# Fitting a minibinder to pyridoxamine 5-phosphate oxidase

The surface this binder covers on pyridoxamine 5-phosphate oxidase, from Pseudomonadota, is mostly greasy. A helix and neighbouring loops present a patch of leucines and valines, with polar and acidic side chains around the rim.

The target sequence: MSSEPLAADYRTLIANSQSLIIASSSESGVAEVSYAPFLDYQNTFYIYVSQLARHTGNMLQQRRASIMFIEPEAEAANPFARRRLVLECAVDEIEKLEATYAQLLDMLQDRFGETVAVLRVLADFHLLALTPVRGQYVAGFGKAFSIHVENGVLLPASQ

The starting design, a 73-residue minibinder: MIRFLKLLLEVLEVMQKNSPEGKKLMKRLRKMIKNGDASDESVKSIEDDLMEYGKGRKLFKIIVTIPINQKNQ

Structure prediction before any mutation:
């Protein structure tokens, strides 16, 4: 099976997205669905999120989250088989004193503009790194693939 | 909810500190924070006034809407 067109396909799904969907859980197991604008940089997704949001506390406490990129409903020919990418991620916080903090926020600001310029001077926000540890890409009905997270290569699902 | 009010106050202090209407909103937020006044009615009222103040102030409206949509108090 050739994986090169499929890898380009799921990377296009990311490239066409400004935000990612987040699944997180509280310490007691309560599920939360949310979203955040993101920066995709060096195989890691960076989000800048407010302490007010439940997903922020969930991710800081659990250090885990799953994220999803999914084709819009308007583009989906089959609602039971929408094209989508799901990544289970380890979560780390980038602290303000780290050298990479300002660098990553500069890149996020380049992407989203003045909104980030204001948000980054506010005390309430956390920069989180979401590093994929496991992933699945569904290209259509019956077309599910695992993702080799180190190199982004798609592997056939064992079916 | 007090963390939410403090964030709103910080947004005003960063973006609108020289506006007479902004100063009135900041004073009101400081009083709410001092008195611990975070009832649903008081919070709704200040949110409505911030959205009204944000008319014609596009970037301010964008920024203030983020904590309003994200609060989970």
């Amino acid at each position: 099976m050739s994986s090169e067109p499929l890898a380009a396909d799921y990377r296009t799904l990311i490239a066409n997205s400004q935000s990612l969907i987040i699944a997180s859980s509280s310490e007691s197991g309560v599920a939360e669905v949310s979203y955040a604008p993101f920066l995709d940089y060096q195989n890691t997704f960076y989000i800048y999120v407010s302490q007010l949001a439940r997903h922020t506390g969930n991710m800081l406490q659990q250090r885990r989250a799953s994220i999803m990129f999914i084709e819009p409903e308007a583009e989906a020919a089959n609602p039971f088989a929408r094209r989508r990418l799901v990544l289970e991620c380890a979560v780390d916080e980038i602290e303000k004193l780290e050298a990479t903090y300002a660098q990553l926020l500069d890149m996020l600001q380049d992407r989203f503009g003045e909104t980030v310029a204001v948000l980054r001077v506010l005390a309430d926000f956390h920069l989180l790194a979401l590093t994929p540890v496991r992933g699945q890409y569904v290209a259509g009905f019956g077309k599910a693939f695992s993702i080799h997270v180190e190199n982004g290569v798609l592997l056939p699902a064992s079916q | 909810m007090i963390r939410f009010l403090k964030l709103l106050l910080e947004v005003l202090e960063v973006m609108q500190k020289n506006s007479p209407e902004g100063k009135k909103l900041m004073k009101r937020l400081r009083k709410m924070i001092k008195n611990g006044d975070a009832s649903d009615e008081s919070v709704k009222s200040i949110e409505d006034d911030l959205m009204e103040y944000g008319k014609g102030r596009k970037l301010f409206k964008i920024i203030v809407t983020i904590p309003i949509n994200q609060k989970n108090q």

The binder's first helix lies across target L52, V118, V121 and L122, with R3 forming a salt bridge to target D124. Its fourth helix covers target E114, T115, V118 and L119. Target residues are always called that here, and all others belong to the binder.

Each mutant is compared with its parent, the best design so far. Every structure and outcome below comes from computation, and none has been measured.

## V11I

What would you expect from V11I? Expect stronger predicted binding. In the first helix, valine rests against target L122, and isoleucine keeps the same partner. Its extra carbon may fill the space beside that leucine a little better. This mutant becomes the parent.

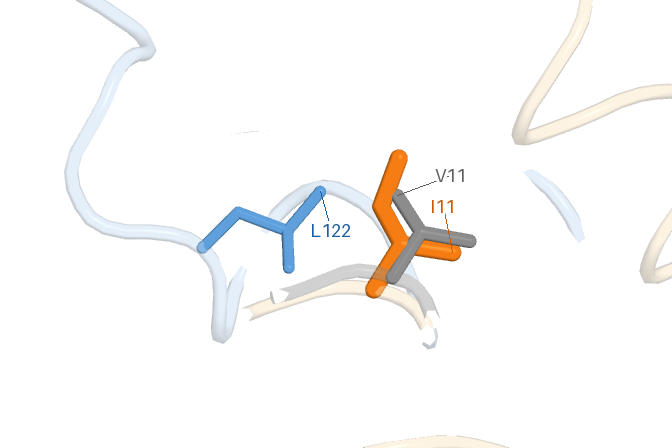
V11I beside target L122, with the old side chain in gray, the new one in orange and the target in blue. The close-ups each come from a single predicted structure, whose polar contacts are dashed; some don't hold up in repeat predictions, and the text doesn't count them.

## L7M+V14I+L59W+Q73E

What does L7M+V14I+L59W+Q73E do to the complex? It greatly weakens predicted binding, so the parent stays. In the parent, L7 lies against target L52, L122 and D124, V14 meets target V121, and L59 meets target E114. The backbone of Q73 hydrogen-bonds to target R54. The mutant cannot be placed reliably, so its contacts are unknown, though a bulky tryptophan or a disturbed L7 could spoil the fit.

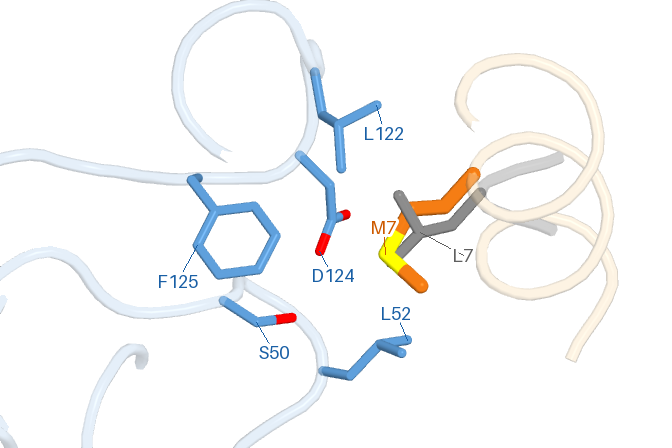
L7M overlaid on the parent's pose, near target L52, L122 and D124.

## E10L+L59R+P67W

How does binding change with E10L+L59R+P67W? It is predicted to fall sharply, and the mutant is dropped. E10 normally touches target L122 and hydrogen-bonds to the backbone of target A123, a bond leucine's side chain cannot make. In the fourth helix, L59 adjoins target E114 and P67 grazes target L52. No dependable arrangement emerges for the mutant, leaving the missing bond as just one suspect.

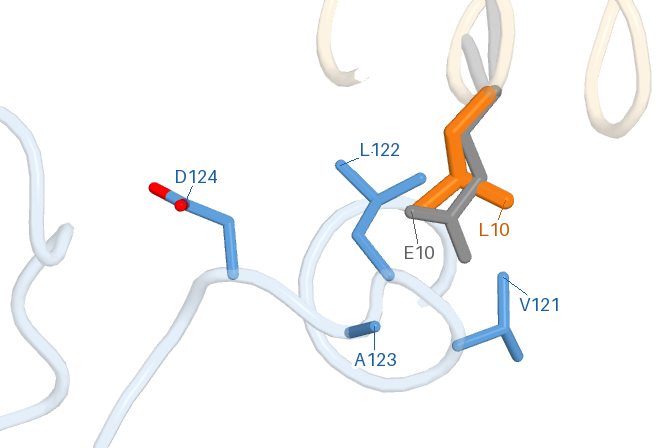
E10L superimposed on the parent's pose, with target V121, L122, A123 and D124.

## R3L+F4H+Q73S

What should happen with R3L+F4H+Q73S? Expect far weaker binding in the model, which leaves the parent in place. There, R3 leans on target Q51 and L52, F4 also covers that leucine, and the terminal Q73 bonds through its backbone to target R54. The mutant's position is uncertain. Reshaping the cover over target L52 may be costly, but the substitutions cannot be separated.

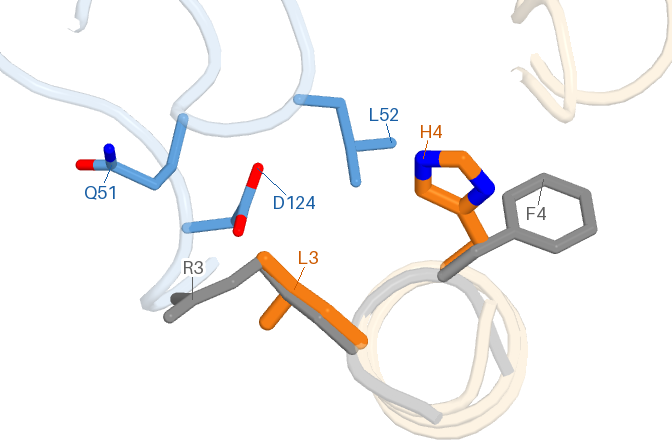
R3L+F4H laid onto the parent's pose, beside target Q51, L52 and D124.

## I62T

What does I62T alone do to binding strength? The prediction weakens dramatically, and the substitution is not kept. I62, in the fourth helix, only brushes target T115, yet the threonine version has no trustworthy placement on the target. So slight a contact does not explain so large a loss.

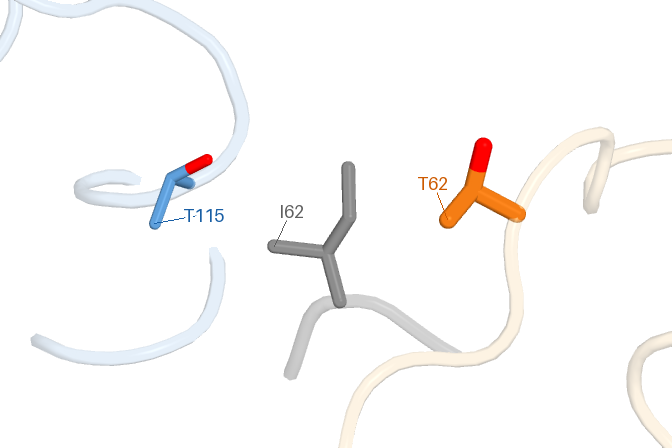
I62T overlaid on the parent's pose, next to target T115.

## F4L+M26Q+P67I

What is the consequence of F4L+M26Q+P67I? Predicted binding improves, making this the new parent. L4 takes over the phenylalanine's contact with target L52, while position 26, in the second helix, stays off the interface. Where P67 skimmed target L52, I67 now sits against target F125. Q70 also reaches target S50, although I66 leaves target L119 and Q73 loses its bond to target R54.

Proline disrupts helical hydrogen bonding, so replacing it may steady the fourth helix, but its contribution is not isolated.

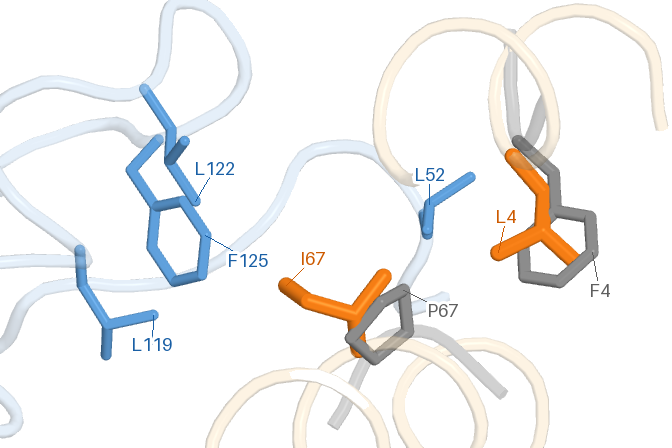
P67I+F4L among target L52, L119, L122 and F125.

## N69D

What would you expect if N69D comes next? Expect tighter modelled binding. Near the end of the fourth helix, N69 has no lasting partner, while D69 lightly touches target Y35. The larger changes are nearby: I66 regains target L119, and Q73 settles against target Y35 and hydrogen-bonds to its backbone. Aspartate may therefore help indirectly, by repositioning the binder's tail. It is carried forward.

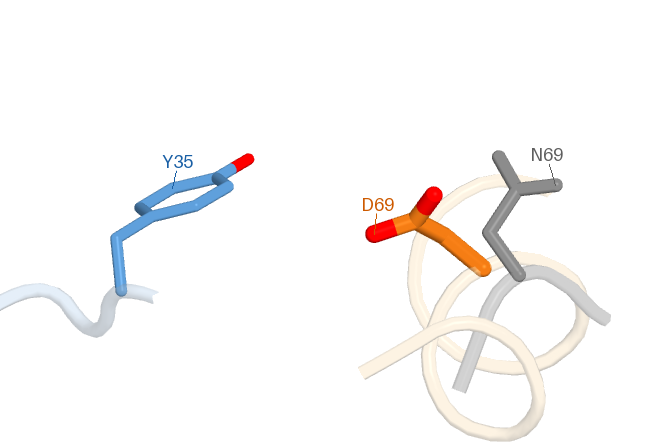
N69D with target Y35.

## I62T revisited

What does I62T do to this parent's complex? Nothing notable, by prediction, and the parent stays. Both isoleucine and threonine make only glancing contact with target T115. The substitution that was so costly earlier is now tolerated, perhaps because the rest of the interface is more secure.

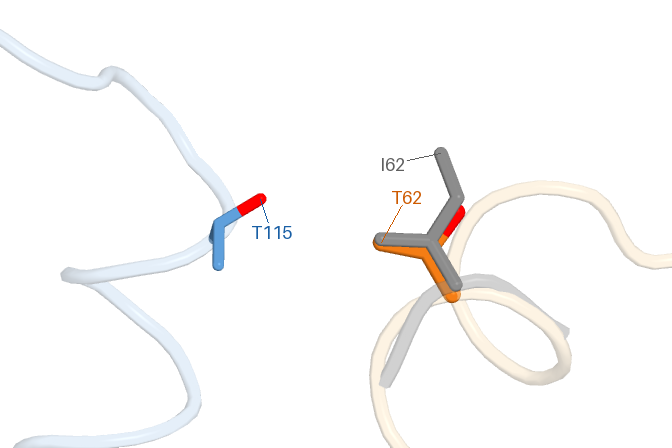
I62T beside target T115.

## V43I

How does binding respond to V43I? It is computed to be essentially unaltered. Position 43 lies in the third helix, where neither valine nor the slightly larger isoleucine keeps contact with the target. The parent retains its valine.

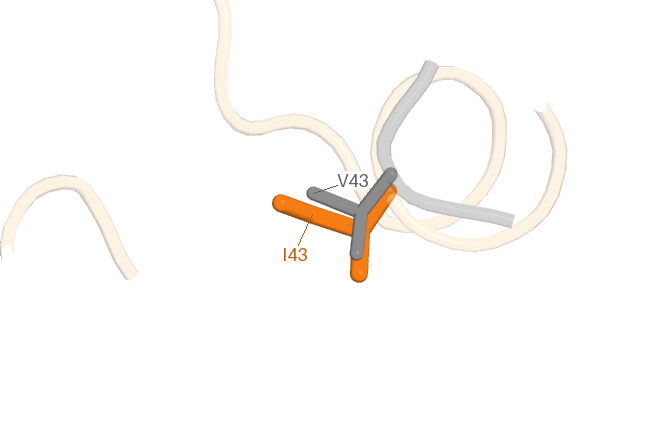
V43I, with no target residue close enough to draw.

## I11V+V14K+I62T+N72Y

What should we expect of I11V+V14K+I62T+N72Y? Stronger predicted binding, and all four substitutions enter the parent. Position 11 returns to valine and still meets target L122. K14 inherits the contact with target V121, plausibly through the hydrocarbon stretch of its side chain. Position 62 still grazes target T115, and position 72 has no regular partner before or after.

These unchanged contacts do not explain the gain. The earlier isoleucine at position 11 is evidently dispensable in this combination.

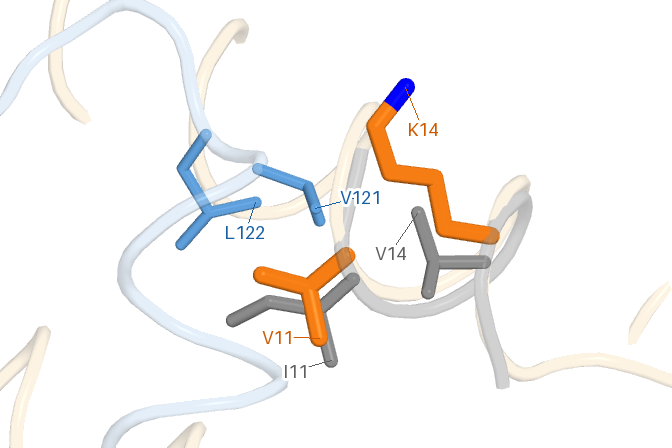
V14K+I11V next to target V121 and L122.

## K14E+K71I+Q73V

What does K14E+K71I+Q73V do to the complex? It weakens it in the model, so the mutant is set aside. Position 14 keeps target V121 despite the charge reversal, and position 71 still just reaches target L52. The tail changes more. Q73 nestles against target Y35 and H55 and hydrogen-bonds to both backbones, whereas V73 rests only on target A53. I66 also loses target L119. Losing the tail's polar anchor is a plausible cause, though the altered charges could contribute.

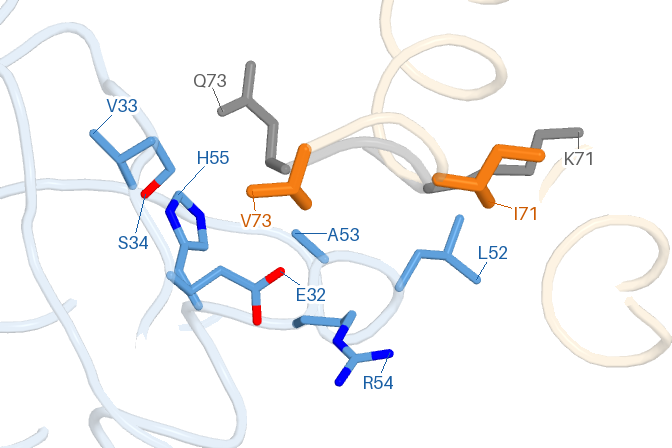
Q73V+K71I near target S34, L52, A53, R54 and H55.

## K58P

What follows from K58P? Predicted binding is about the same, and the parent stands. Neither residue engages the target from this spot in the fourth helix, although K14 slips away from target V121 in the mutant. Proline may be tolerated because it sits early in the helix, where it tends to be least disruptive.

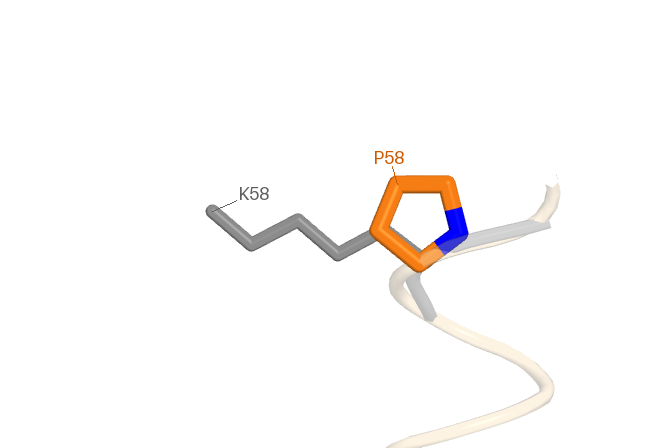
K58P, with no target residue near enough to show.

## E10M+I63Y+I66V+I67V

What would you expect from E10M+I63Y+I66V+I67V? Expect much weaker computed binding, so none of it is kept. M10 still touches target L122 but lacks glutamate's hydrogen bond to the backbone of target A123. I63 spans target T115, V118 and L119, while Y63 holds only target V118. The smaller V66 and V67 keep their predecessors' contacts.

Elsewhere, Q70 gains target F125, but M15 loses target V118 and L59 loses target E114 and V118. That pattern suggests tyrosine is too bulky to sit snugly against the target helix, though the lost hydrogen bond may matter too.

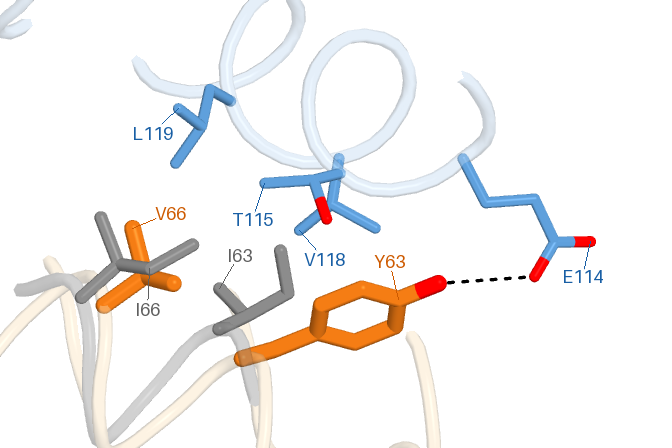
I63Y+I66V facing target E114, T115, V118 and L119.

## K31R

What does K31R do to binding strength? Little is predicted to change, and the parent is retained. One positive side chain replaces another in the second helix, and neither has a steady partner on the target. K14 again parts from target V121, suggesting that this contact contributes little.

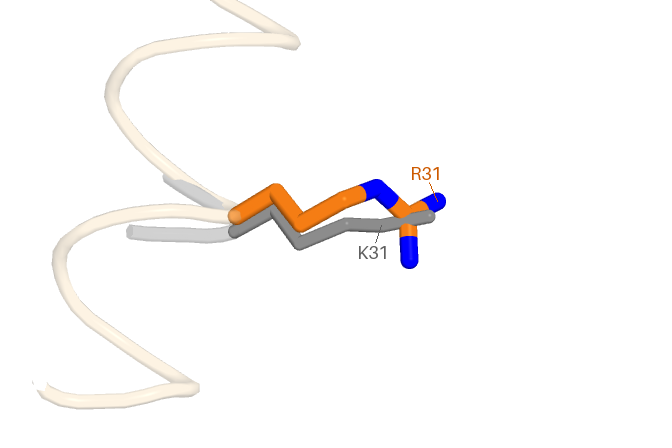
K31R, with no target residue within drawing distance.

## R3K+E10R+L59M+Q73R

How does binding fare with R3K+E10R+L59M+Q73R? It is predicted to decline, so the parent stays. K3 loses arginine's salt bridge to target D124 and only skims target Q51 and L52. R10 stays on target L122 and bonds to its backbone instead of that of target A123. M59 keeps target E114 but loses target V118. R73 preserves glutamine's contacts and adds a hydrogen bond to target Y35. The losses seem to outweigh that addition, and positive charge alone does not preserve the salt bridge here.

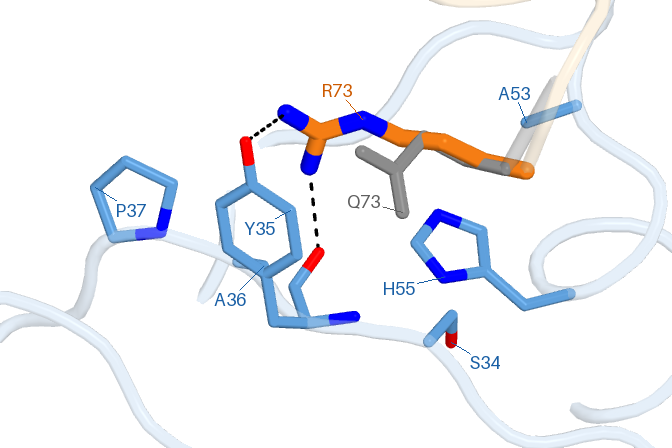
Q73R with target S34, Y35, A53 and H55.

## R3M+L7M+I63M+I67R

What should happen with R3M+L7M+I63M+I67R? Expect a steep drop in predicted binding, and no change of parent. Methionine cannot reproduce R3's salt bridge to target D124. It also replaces L7, between target L52 and L122, and I63, on the target helix. Arginine puts a charge where I67 grazes those same leucines. Any of these could hurt, and without a reliable placement for the mutant its contacts cannot be read.

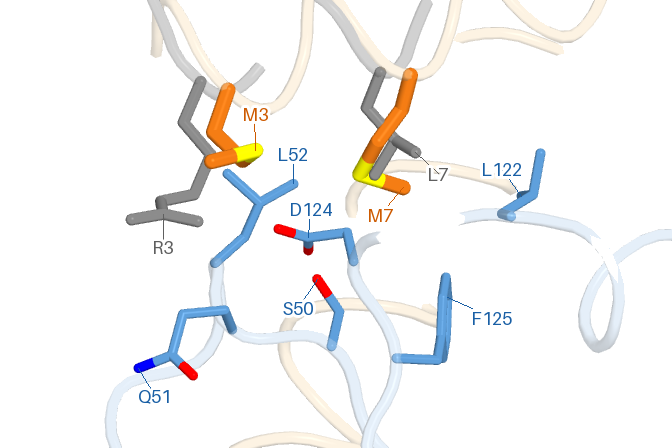
L7M+R3M superimposed on the parent's pose, near target Q51, L52, L122 and D124.

## K31R+V43I+V64I

What does K31R+V43I+V64I do to the complex? Nothing notable in the prediction, so the parent remains. These conservative substitutions fall in the second, third and fourth helices, and none of the sites consistently touches the target before or after. Q70 picks up target F125 while L7 loses target L52, with little apparent net effect.

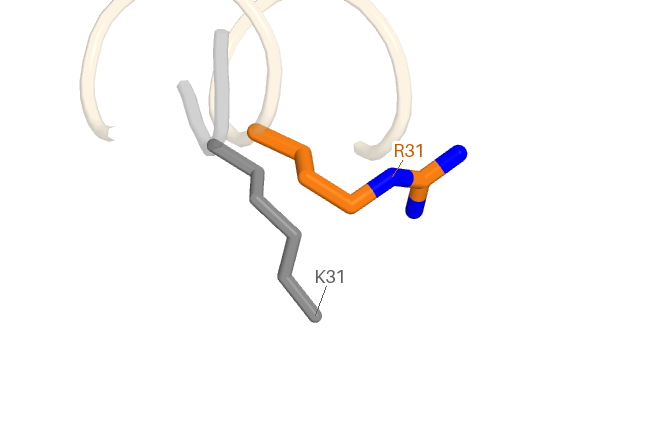
K31R in the combined mutant, with no target residue close enough to appear.

## What this target wants

The best design comes from the I11V+V14K+I62T+N72Y mutant. Relative to the start it carries F4L+V14K+M26Q+I62T+P67I+N69D+N72Y. It is predicted to bind far better, and its interface is modelled with confidence.

Its sequence: MIRLLKLLLEVLEKMQKNSPEGKKLQKRLRKMIKNGDASDESVKSIEDDLMEYGKGRKLFKTIVTIIIDQKYQ

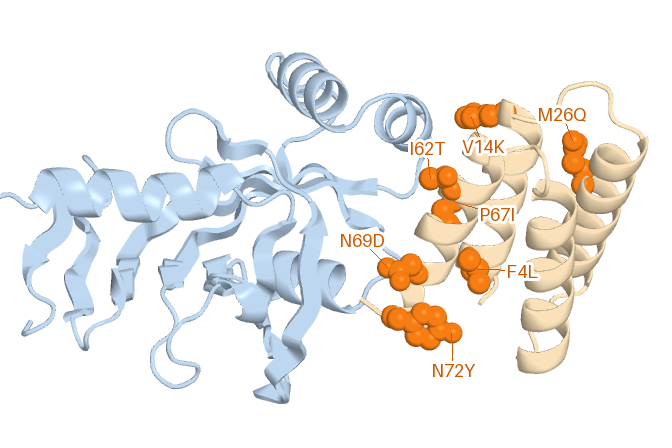
The final complex, with the target in pale blue, the binder in pale orange and side chains that differ from the start as orange spheres.

The predictions favor medium-sized hydrophobic side chains over the target's greasy patch. From the first helix, L4 and L7 cover target L52, L7 and V11 meet target L122, and M15 meets target V118. Isoleucine also suits position 11. From the fourth helix, L59, I63 and I66 follow the target helix from E114 to L119.

Around the rim, the predictions favor specific polar partners: arginine at position 3 for target D124, glutamate at 10 for the backbone of target A123, and glutamine at 73 for target Y35 and H55. Aspartate at 69 appears to support that tail contact, while Q70 rests on target S50 and L52. The substitutions tried at positions 31, 43, 58 and 64 make little predicted difference, and the effect of threonine at 62 depends on the rest of the design.

The predictions disfavor mutants that put large aromatics at 59, 63 or 67, exchange L7 for methionine, or replace R3, E10 or Q73. Each of those changes is tried only alongside others, so the caution applies most firmly to the combinations.